The target is SecB, a protein-export chaperone from Alphaproteobacteria, and the starting design is a helical minibinder of 63 residues.

Target sequence: MAEQAQSTEQQPQHINIHAQYVKDLSFESPSAPDCFVQQLGQPDVQIGVNVTAQRVNETLFEVELKLMATAKAEEKTLFVAELAYGGLISATGVEEENLQALMMVEGPRMLFPFARAIMSDVTRDGGFLPLNLNPIDFVALYKNNLKASKPTDSTTVN

Starting design: SYEVARALQRLDDLIDELEADGADKADWIEALSLYFRLREAPSEELVERAAALVERVRRRRRQ

Folding the sequences together gives this model.
Amino acid sequence: MAEQAQSTEQQPQHINIHAQYVKDLSFESPSAPDCFVQQLGQPDVQIGVNVTAQRVNETLFEVELKLMATAKAEEKTLFVAELAYGGLISATGVEEENLQALMMVEGPRMLFPFARAIMSDVTRDGGFLPLNLNPIDFVALYKNNLKASKPTDSTTVN
Amino acid sequence: SYEVARALQRLDDLIDELEADGADKADWIEALSLYFRLREAPSEELVERAAALVERVRRRRRQ
Repeated sequence: MAEQAQSTEQQPQHINIHAQYVKDLSFESPSAPDCFVQQLGQPDVQIGVNVTAQRVNETLFEVELKLMATAKAEEKTLFVAELAYGGLISATGVEEENLQALMMVEGPRMLFPFARAIMSDVTRDGGFLPLNLNPIDFVALYKNNLKASKPTDSTTVN
Repeated sequence: SYEVARALQRLDDLIDELEADGADKADWIEALSLYFRLREAPSEELVERAAALVERVRRRRRQ
């Protein structure tokens, strides 16, 4: 029996990832080899997060999730890692006026597990304990950037 | 203005409620979108739309 495709239905919102890619990845260990010879204390790691979403064509956005990590111990920089991770994303069932907001929040939510894994791998390959990023609340990240009438730069997540 | 700030706070509260509840995704998206748009380009129209959305969603949830 043939399945009819003529039904009109209320579709739930769907977000689709068409491509994922590393736009830039850098890792620097400026205190090597001394940081591996000395017994340094527990490192203090500072994490930065930035999200952009840009329309590419009539249906596609590029969402970019940038992660930045700097590890320091006893005033020495152990490593600096930066990742710009991109996704080519579309959404159906979402009004045009709502697409930018959706891409700025759901986009990075979908990309984060992959970006997190890359950051863990690169820090491990650099000779350090793998960096295991905690989940990021991208709604809160965006809302925190909207204090007062003046926009701020990217939010640093602690 | 105070009207814009109040509308943003009401939308912020609604977004948090809808996240916690696992409620209708469409309402969540609309609330988030109004929040971003009101932040980027404040207007009386967006303040009114925010109030209407908040009232509509909360009335529906009380039934």

The binder's second helix lies across two helical stretches of the target, around V105 and Y142. Its W28, I29, L32, Y35 and F36 supply nonpolar contact, while charged residues from all three binder helices pair with the target's E97, E106, R109 and K143.

Nothing here has been measured: every structure and binding outcome is a computed prediction. Each round makes substitutions in the parent sequence, the best binder so far, and is judged against it.

## Round 1: positions 25, 32 and 37

Problem: The substitutions are K to P at position 25, L to H at 32 and R to A at 37. K25 and R37 form salt bridges with the target's E106 and E97, and L32 rests against its A101 and V105. Is this a predicted gain or loss?

Solution: Seemingly a large loss, and the binder cannot be placed reliably. Removing salt bridges, putting proline in a helix and burying a polar ring could each contribute.

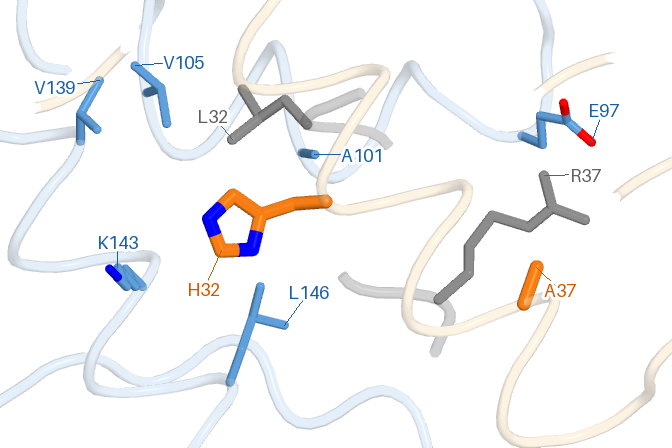
L to H at 32 and R to A at 37 near the target's E97, A101 and V105, with old side chains gray, new ones orange and target residues blue. The close-ups each come from a single predicted structure, whose polar contacts are dashed; the discussion ignores those that don't recur across predictions.

## Round 2: position 32

Problem: L to M at position 32 replaces the leucine touching the target's A101 and V105. Is predicted binding worse than the parent's?

Solution: Yes, worse. Methionine shifts to the target's V139 and Y142, and the binder's Y35 loses the target's L146. The longer, flexible chain probably fits leucine's space less snugly.

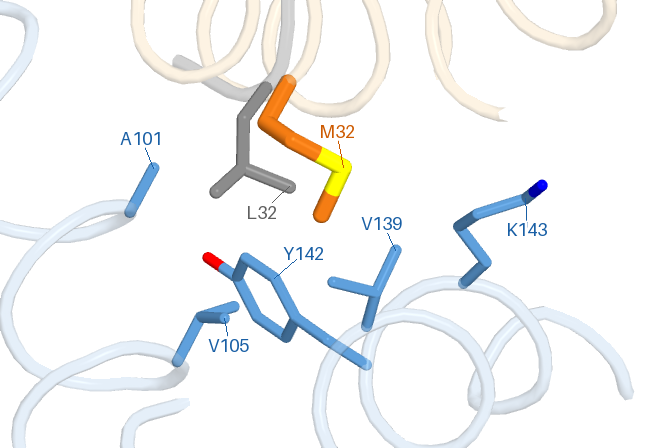
L to M at 32 among the target's A101, V105, V139 and Y142.

## Round 3: position 35

Problem: Y to R at position 35 replaces a ring lying against the target's K143 and L146. Say whether this hurts or helps predicted binding.

Solution: It hurts. Arginine still touches K143 and, like the binder's R39, now hydrogen-bonds to its backbone, but L146 is left behind. Positive charge beside a lysine seems a poor trade for the ring.

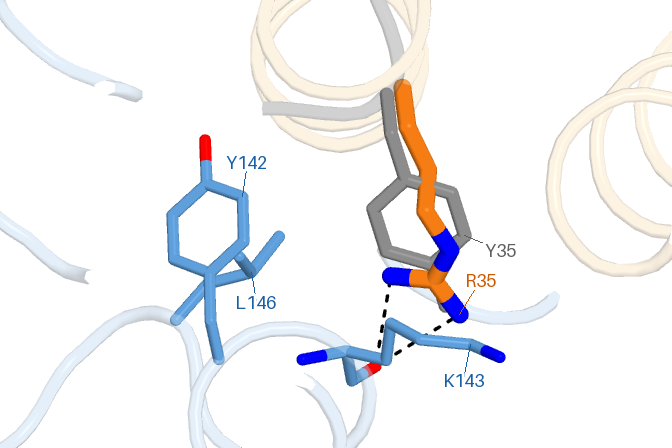
Y to R at 35 beside the target's K143 and L146.

## Round 4: positions 15, 26 and 36

Problem: This round makes I to M at position 15, A to G at 26 and F to L at 36. I15 and A26 graze the target's V139 and Q13, respectively, while F36 meets its A101 and Y142. Would you expect a gain or a loss?

Solution: A predicted loss, with no dependable placement. Glycine may loosen the helix, though no substitution can be singled out.

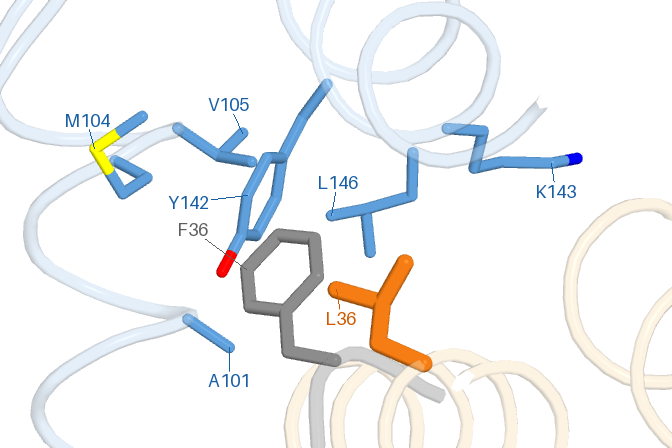
F to L at 36 near the target's A101 and Y142.

## Round 5: position 49

Problem: R to Y at position 49 replaces the third helix's salt-bridge partner for the target's E97. Is modelled binding worse?

Solution: Yes. Tyrosine finds no lasting contact, and the binder's Y35 again leaves the target's L146. The acidic E97 apparently prefers a positive partner.

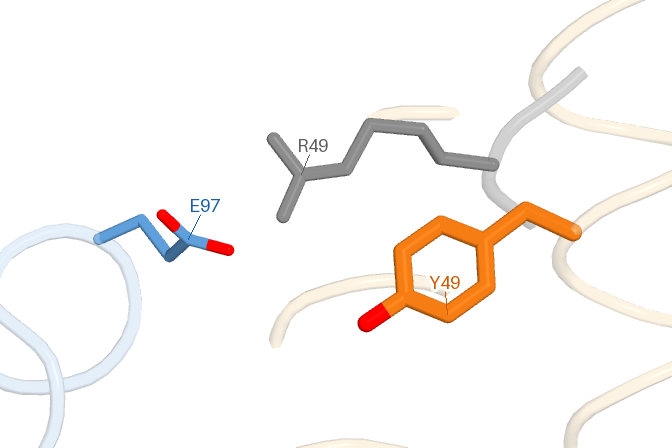
R to Y at 49 with the target's E97.

## Round 6: position 12

Problem: D to S at position 12 replaces an aspartate that leans on the target's K143 and pairs with its charge. Does this hurt or help predicted binding?

Solution: It helps, and this becomes the parent sequence. Serine hydrogen-bonds to K143, which still has the binder's D16 as a charged partner, so a second acid may be unnecessary. The binder's Y35 loses the target's L146 here too, so that loss alone cannot explain the earlier setbacks.

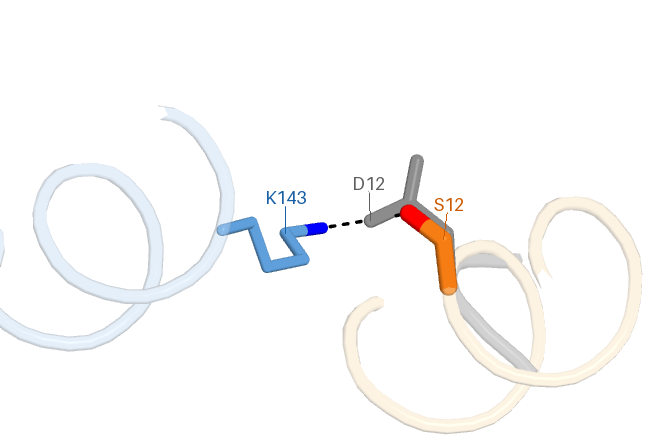
D to S at 12 with the target's K143.

## Round 7: positions 16, 39 and 42

Problem: The substitutions are D to N at position 16, R to T at 39 and P to V at 42. D16 pairs with the target's K143, R39 touches its L146 and hydrogen-bonds to its Y142 backbone, and P42 brushes its V157. Is the prediction a gain or a loss?

Solution: Seemingly a loss. N16 offers K143 only a hydrogen bond, T39 scarcely reaches L146, and V42 has no stable contact. Any of these could be responsible.

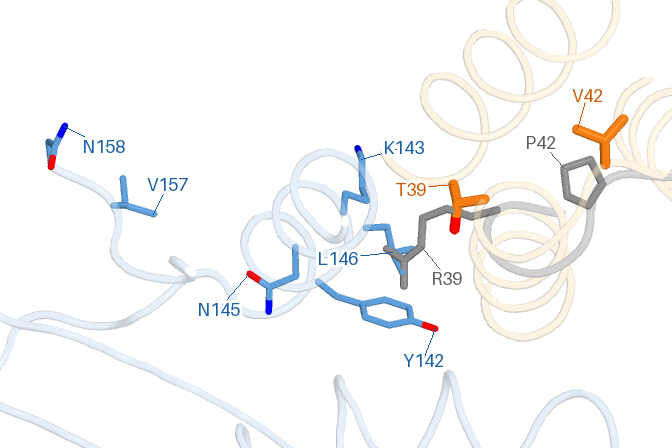
R to T at 39 and P to V at 42 near the target's Y142, L146 and V157.

## Round 8: positions 25, 36 and 41

Problem: Here come K to Y at position 25, F to Q at 36 and A to G at 41. K25 pairs with the target's E106, F36 touches its Y142, and A41, in a loop, has no regular contact. Is predicted binding worse?

Solution: No, it is better, and all three carry forward. Y25 lies against the target's Q13 and E106, hydrogen-bonding to the latter. Q36 touches the target's Y142 and L146 and hydrogen-bonds to Y142, while G41 stays uninvolved. The binder's L32 adds a backbone hydrogen bond to Y142, and its Y35 regains L146. Combining close fit with hydrogen bonding probably helps, but the credit cannot be divided.

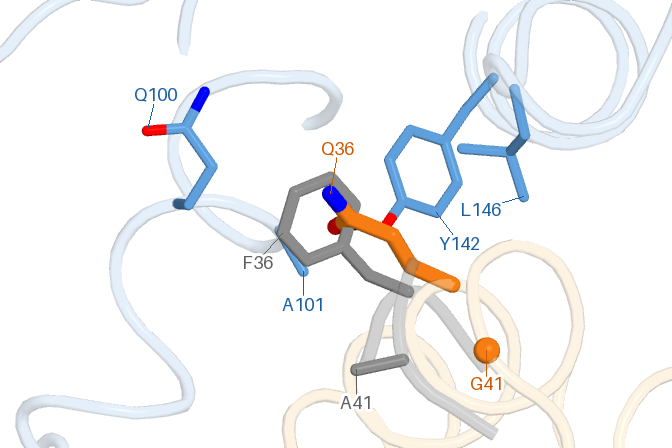
F to Q at 36 and A to G at 41, with the target's Y142 and L146.

## Round 9: position 37

Problem: R to T at position 37 replaces an arginine that lies along the target's E97 and forms a salt bridge with it. Say whether modelled binding is hurt or helped.

Solution: It is hurt badly, and the binder's placement becomes uncertain. Short, neutral threonine presumably cannot stand in for that charge pair, and it suits a helix less well.

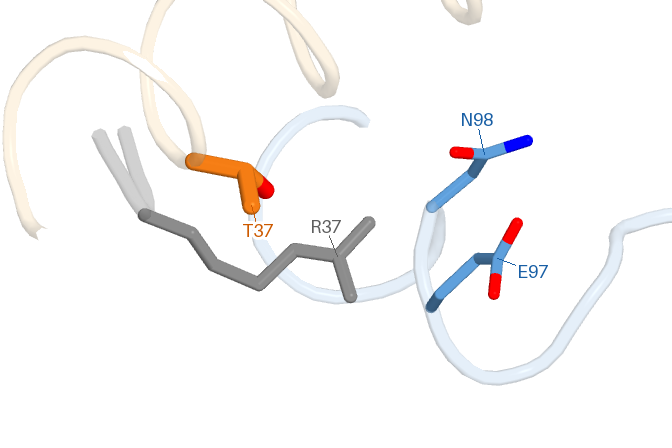
R to T at 37 near the target's E97 and N98.

## Round 10: position 33

Problem: S to D at position 33 replaces a serine tucked against the target's N98, hydrogen-bonded to it and to the E97 backbone. Do you expect a gain or a loss?

Solution: A large predicted loss, with no trustworthy arrangement. Aspartate likely crowds this spot and repels the acidic E97.

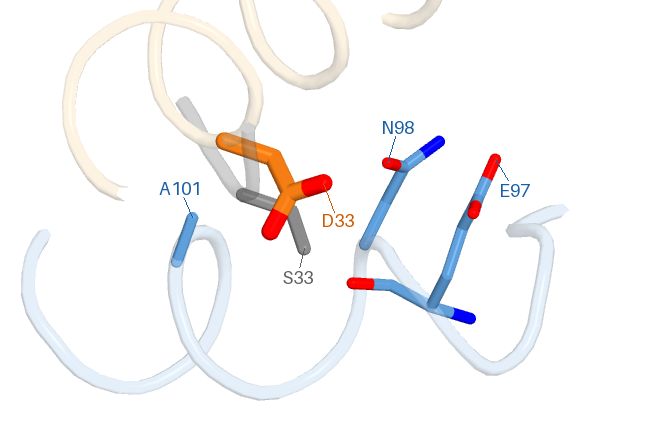
S to D at 33 beside the target's E97, N98 and A101.

## Round 11: positions 24, 25 and 63

Problem: This round makes D to S at position 24, Y to L at 25 and Q to K at 63. Only Y25 holds steady contacts, touching the target's Q13 and hydrogen-bonding to its E106. Is predicted binding worse?

Solution: Yes, far worse, and the complex is poorly defined. Leucine cannot supply tyrosine's hydrogen bond, though the two loop substitutions may also matter.

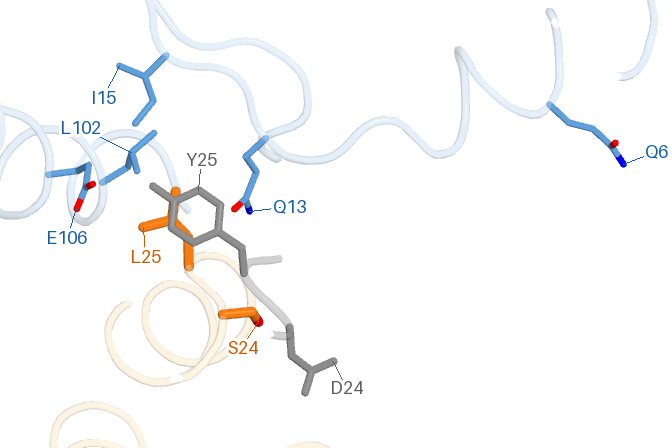
Y to L at 25 and D to S at 24 near the target's Q13 and E106.

## Round 12: positions 16, 36 and 37

Problem: The substitutions are D to G at position 16, Q to L at 36 and R to Q at 37. D16 and R37 pair with the target's K143 and E97, while Q36 touches its L146 and hydrogen-bonds to its Y142. Does this hurt or help predicted binding?

Solution: It hurts greatly, leaving no reliable placement. Round 9 suggests that losing R37 might suffice, but the other polar links go too.

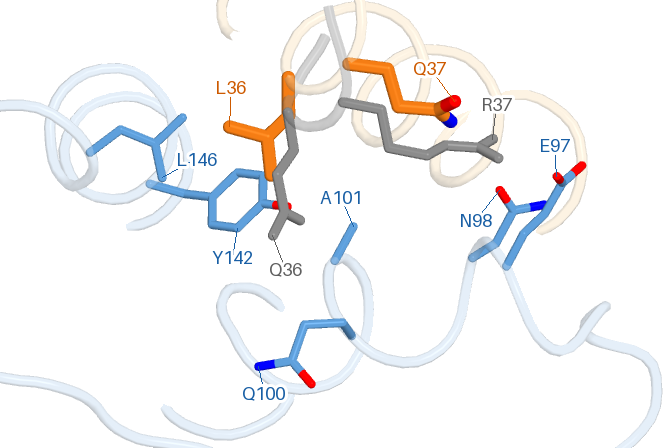
Q to L at 36 and R to Q at 37 near the target's E97, Y142 and L146.

## Round 13: positions 39, 40 and 45

Problem: Consider R to K at position 39, E to N at 40 and E to N at 45. R39 touches the target's L146 and now hydrogen-bonds to its K143 backbone, E40 grazes L146, and E45 has no steady partner. Is this a predicted gain or loss?

Solution: Seemingly neither, so the parent sequence stays. K39 keeps L146 without the hydrogen bond, suggesting that bond is dispensable. Both asparagines remain peripheral.

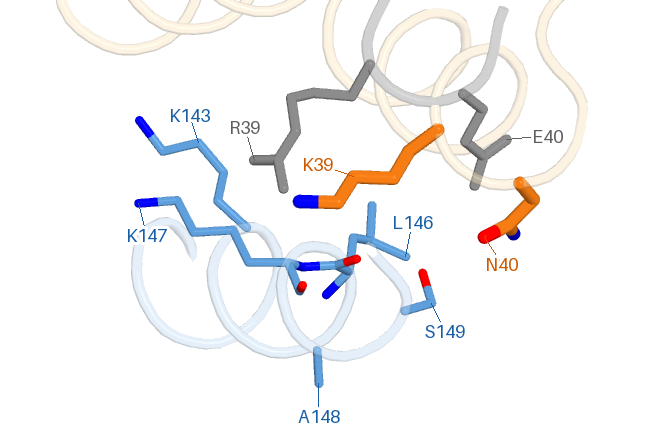
R to K at 39 and E to N at 40 near the target's K143 and L146.

## Round 14: position 39

Problem: R to F at position 39 replaces the same arginine, which contacts the target's L146 and K143 backbone. Is modelled binding worse?

Solution: No, it is far better, giving a new parent sequence. Phenylalanine lies against the target's L146 and K147. The binder's S12 gains a backbone hydrogen bond to K143, while its R37 loosens against the target's E97 but keeps the salt bridge. A ring probably covers leucine and the hydrocarbon stem of lysine better than a charged chain does.

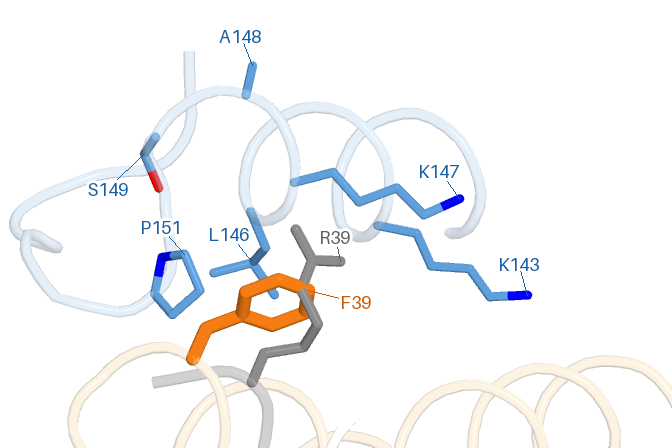
R to F at 39 beside the target's L146 and K147.

## Round 15: positions 25, 26 and 36

Problem: This round makes Y to D at position 25, A to G at 26 and Q to L at 36. Y25 and, faintly, A26 touch the target's Q13. Y25 also hydrogen-bonds to its E106, while Q36 hydrogen-bonds to its Y142 and touches its L146. Say whether this hurts or helps predicted binding.

Solution: It hurts greatly. D25 and G26 only skim Q13, and L36 meets the target's Q100, A101 and L146. Both hydrogen bonds vanish, and the binder's S12 backbone and I15 lose the target's K143. Those losses, or an acid near E106, could explain it.

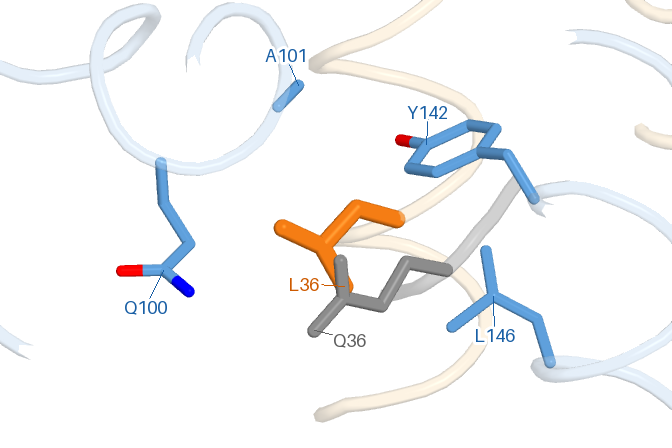
Q to L at 36 among the target's Q100, A101, Y142 and L146.

## Round 16: position 39

Problem: F to Y at position 39 adds a hydroxyl to the ring covering the target's L146 and K147. Would you predict a gain or a loss?

Solution: Seemingly a wash, and F39 stays. Tyrosine makes the same contacts, so the ring appears to be what counts.

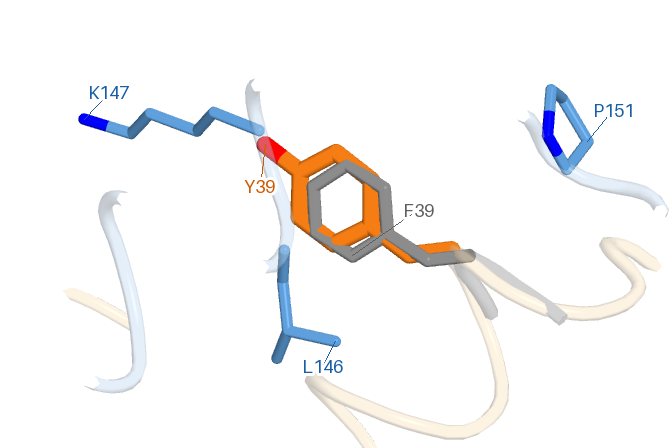
F to Y at 39 beside the target's L146 and K147.

## Round 17: position 32

Problem: L to I at position 32 replaces a leucine that touches the target's V105 and Y142 and hydrogen-bonds to Y142 through its backbone. Is predicted binding worse?

Solution: Yes, far worse. Isoleucine keeps Y142 but trades V105 for the target's A101 and loses the hydrogen bond. New contacts by the binder's E19, Y25 and Q36 do not compensate. Methionine also lost V105, so leucine's shape seems important.

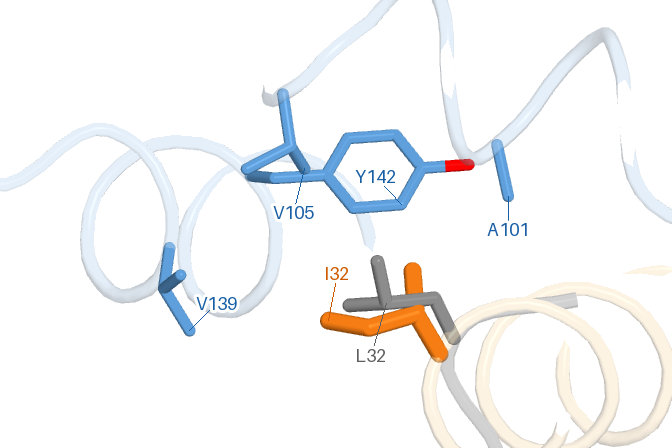
L to I at 32 among the target's A101, V105 and Y142.

## What SecB favors

The best design comes from round 14 and carries S12, Y25, Q36, F39 and G41. It is predicted to bind far better than the start, with a confidently modelled interface.

Final design: SYEVARALQRLSDLIDELEADGADYADWIEALSLYQRLFEGPSEELVERAAALVERVRRRRRQ

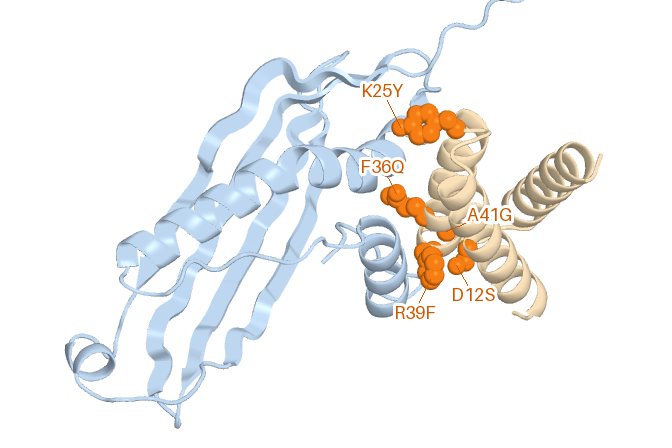
The whole final complex, with the target pale blue, the binder pale orange and side chains that differ from the start as orange spheres.

The predictions favor a nonpolar face on the binder's second helix: leucine at 32 against the target's V105 and Y142, tyrosine at 35 against its K143 and L146, and an aromatic ring at 39 over its L146 and K147. The binder's W28 and I29 extend this face but are never varied.

Around it, they favor arginines at 37 and 49 for the target's E97, and small, neutral serines at 33 for its N98 and at 12 for its K143. Hydrogen bonds from the binder's Y25 and Q36 and the salt bridge from its D16 also look useful, though these positions change only in combination. The salt bridge from its E19 goes untested.

The predictions argue against methionine or isoleucine at 32, an acid at 33, arginine at 35, and removing either positive partner of the target's E97.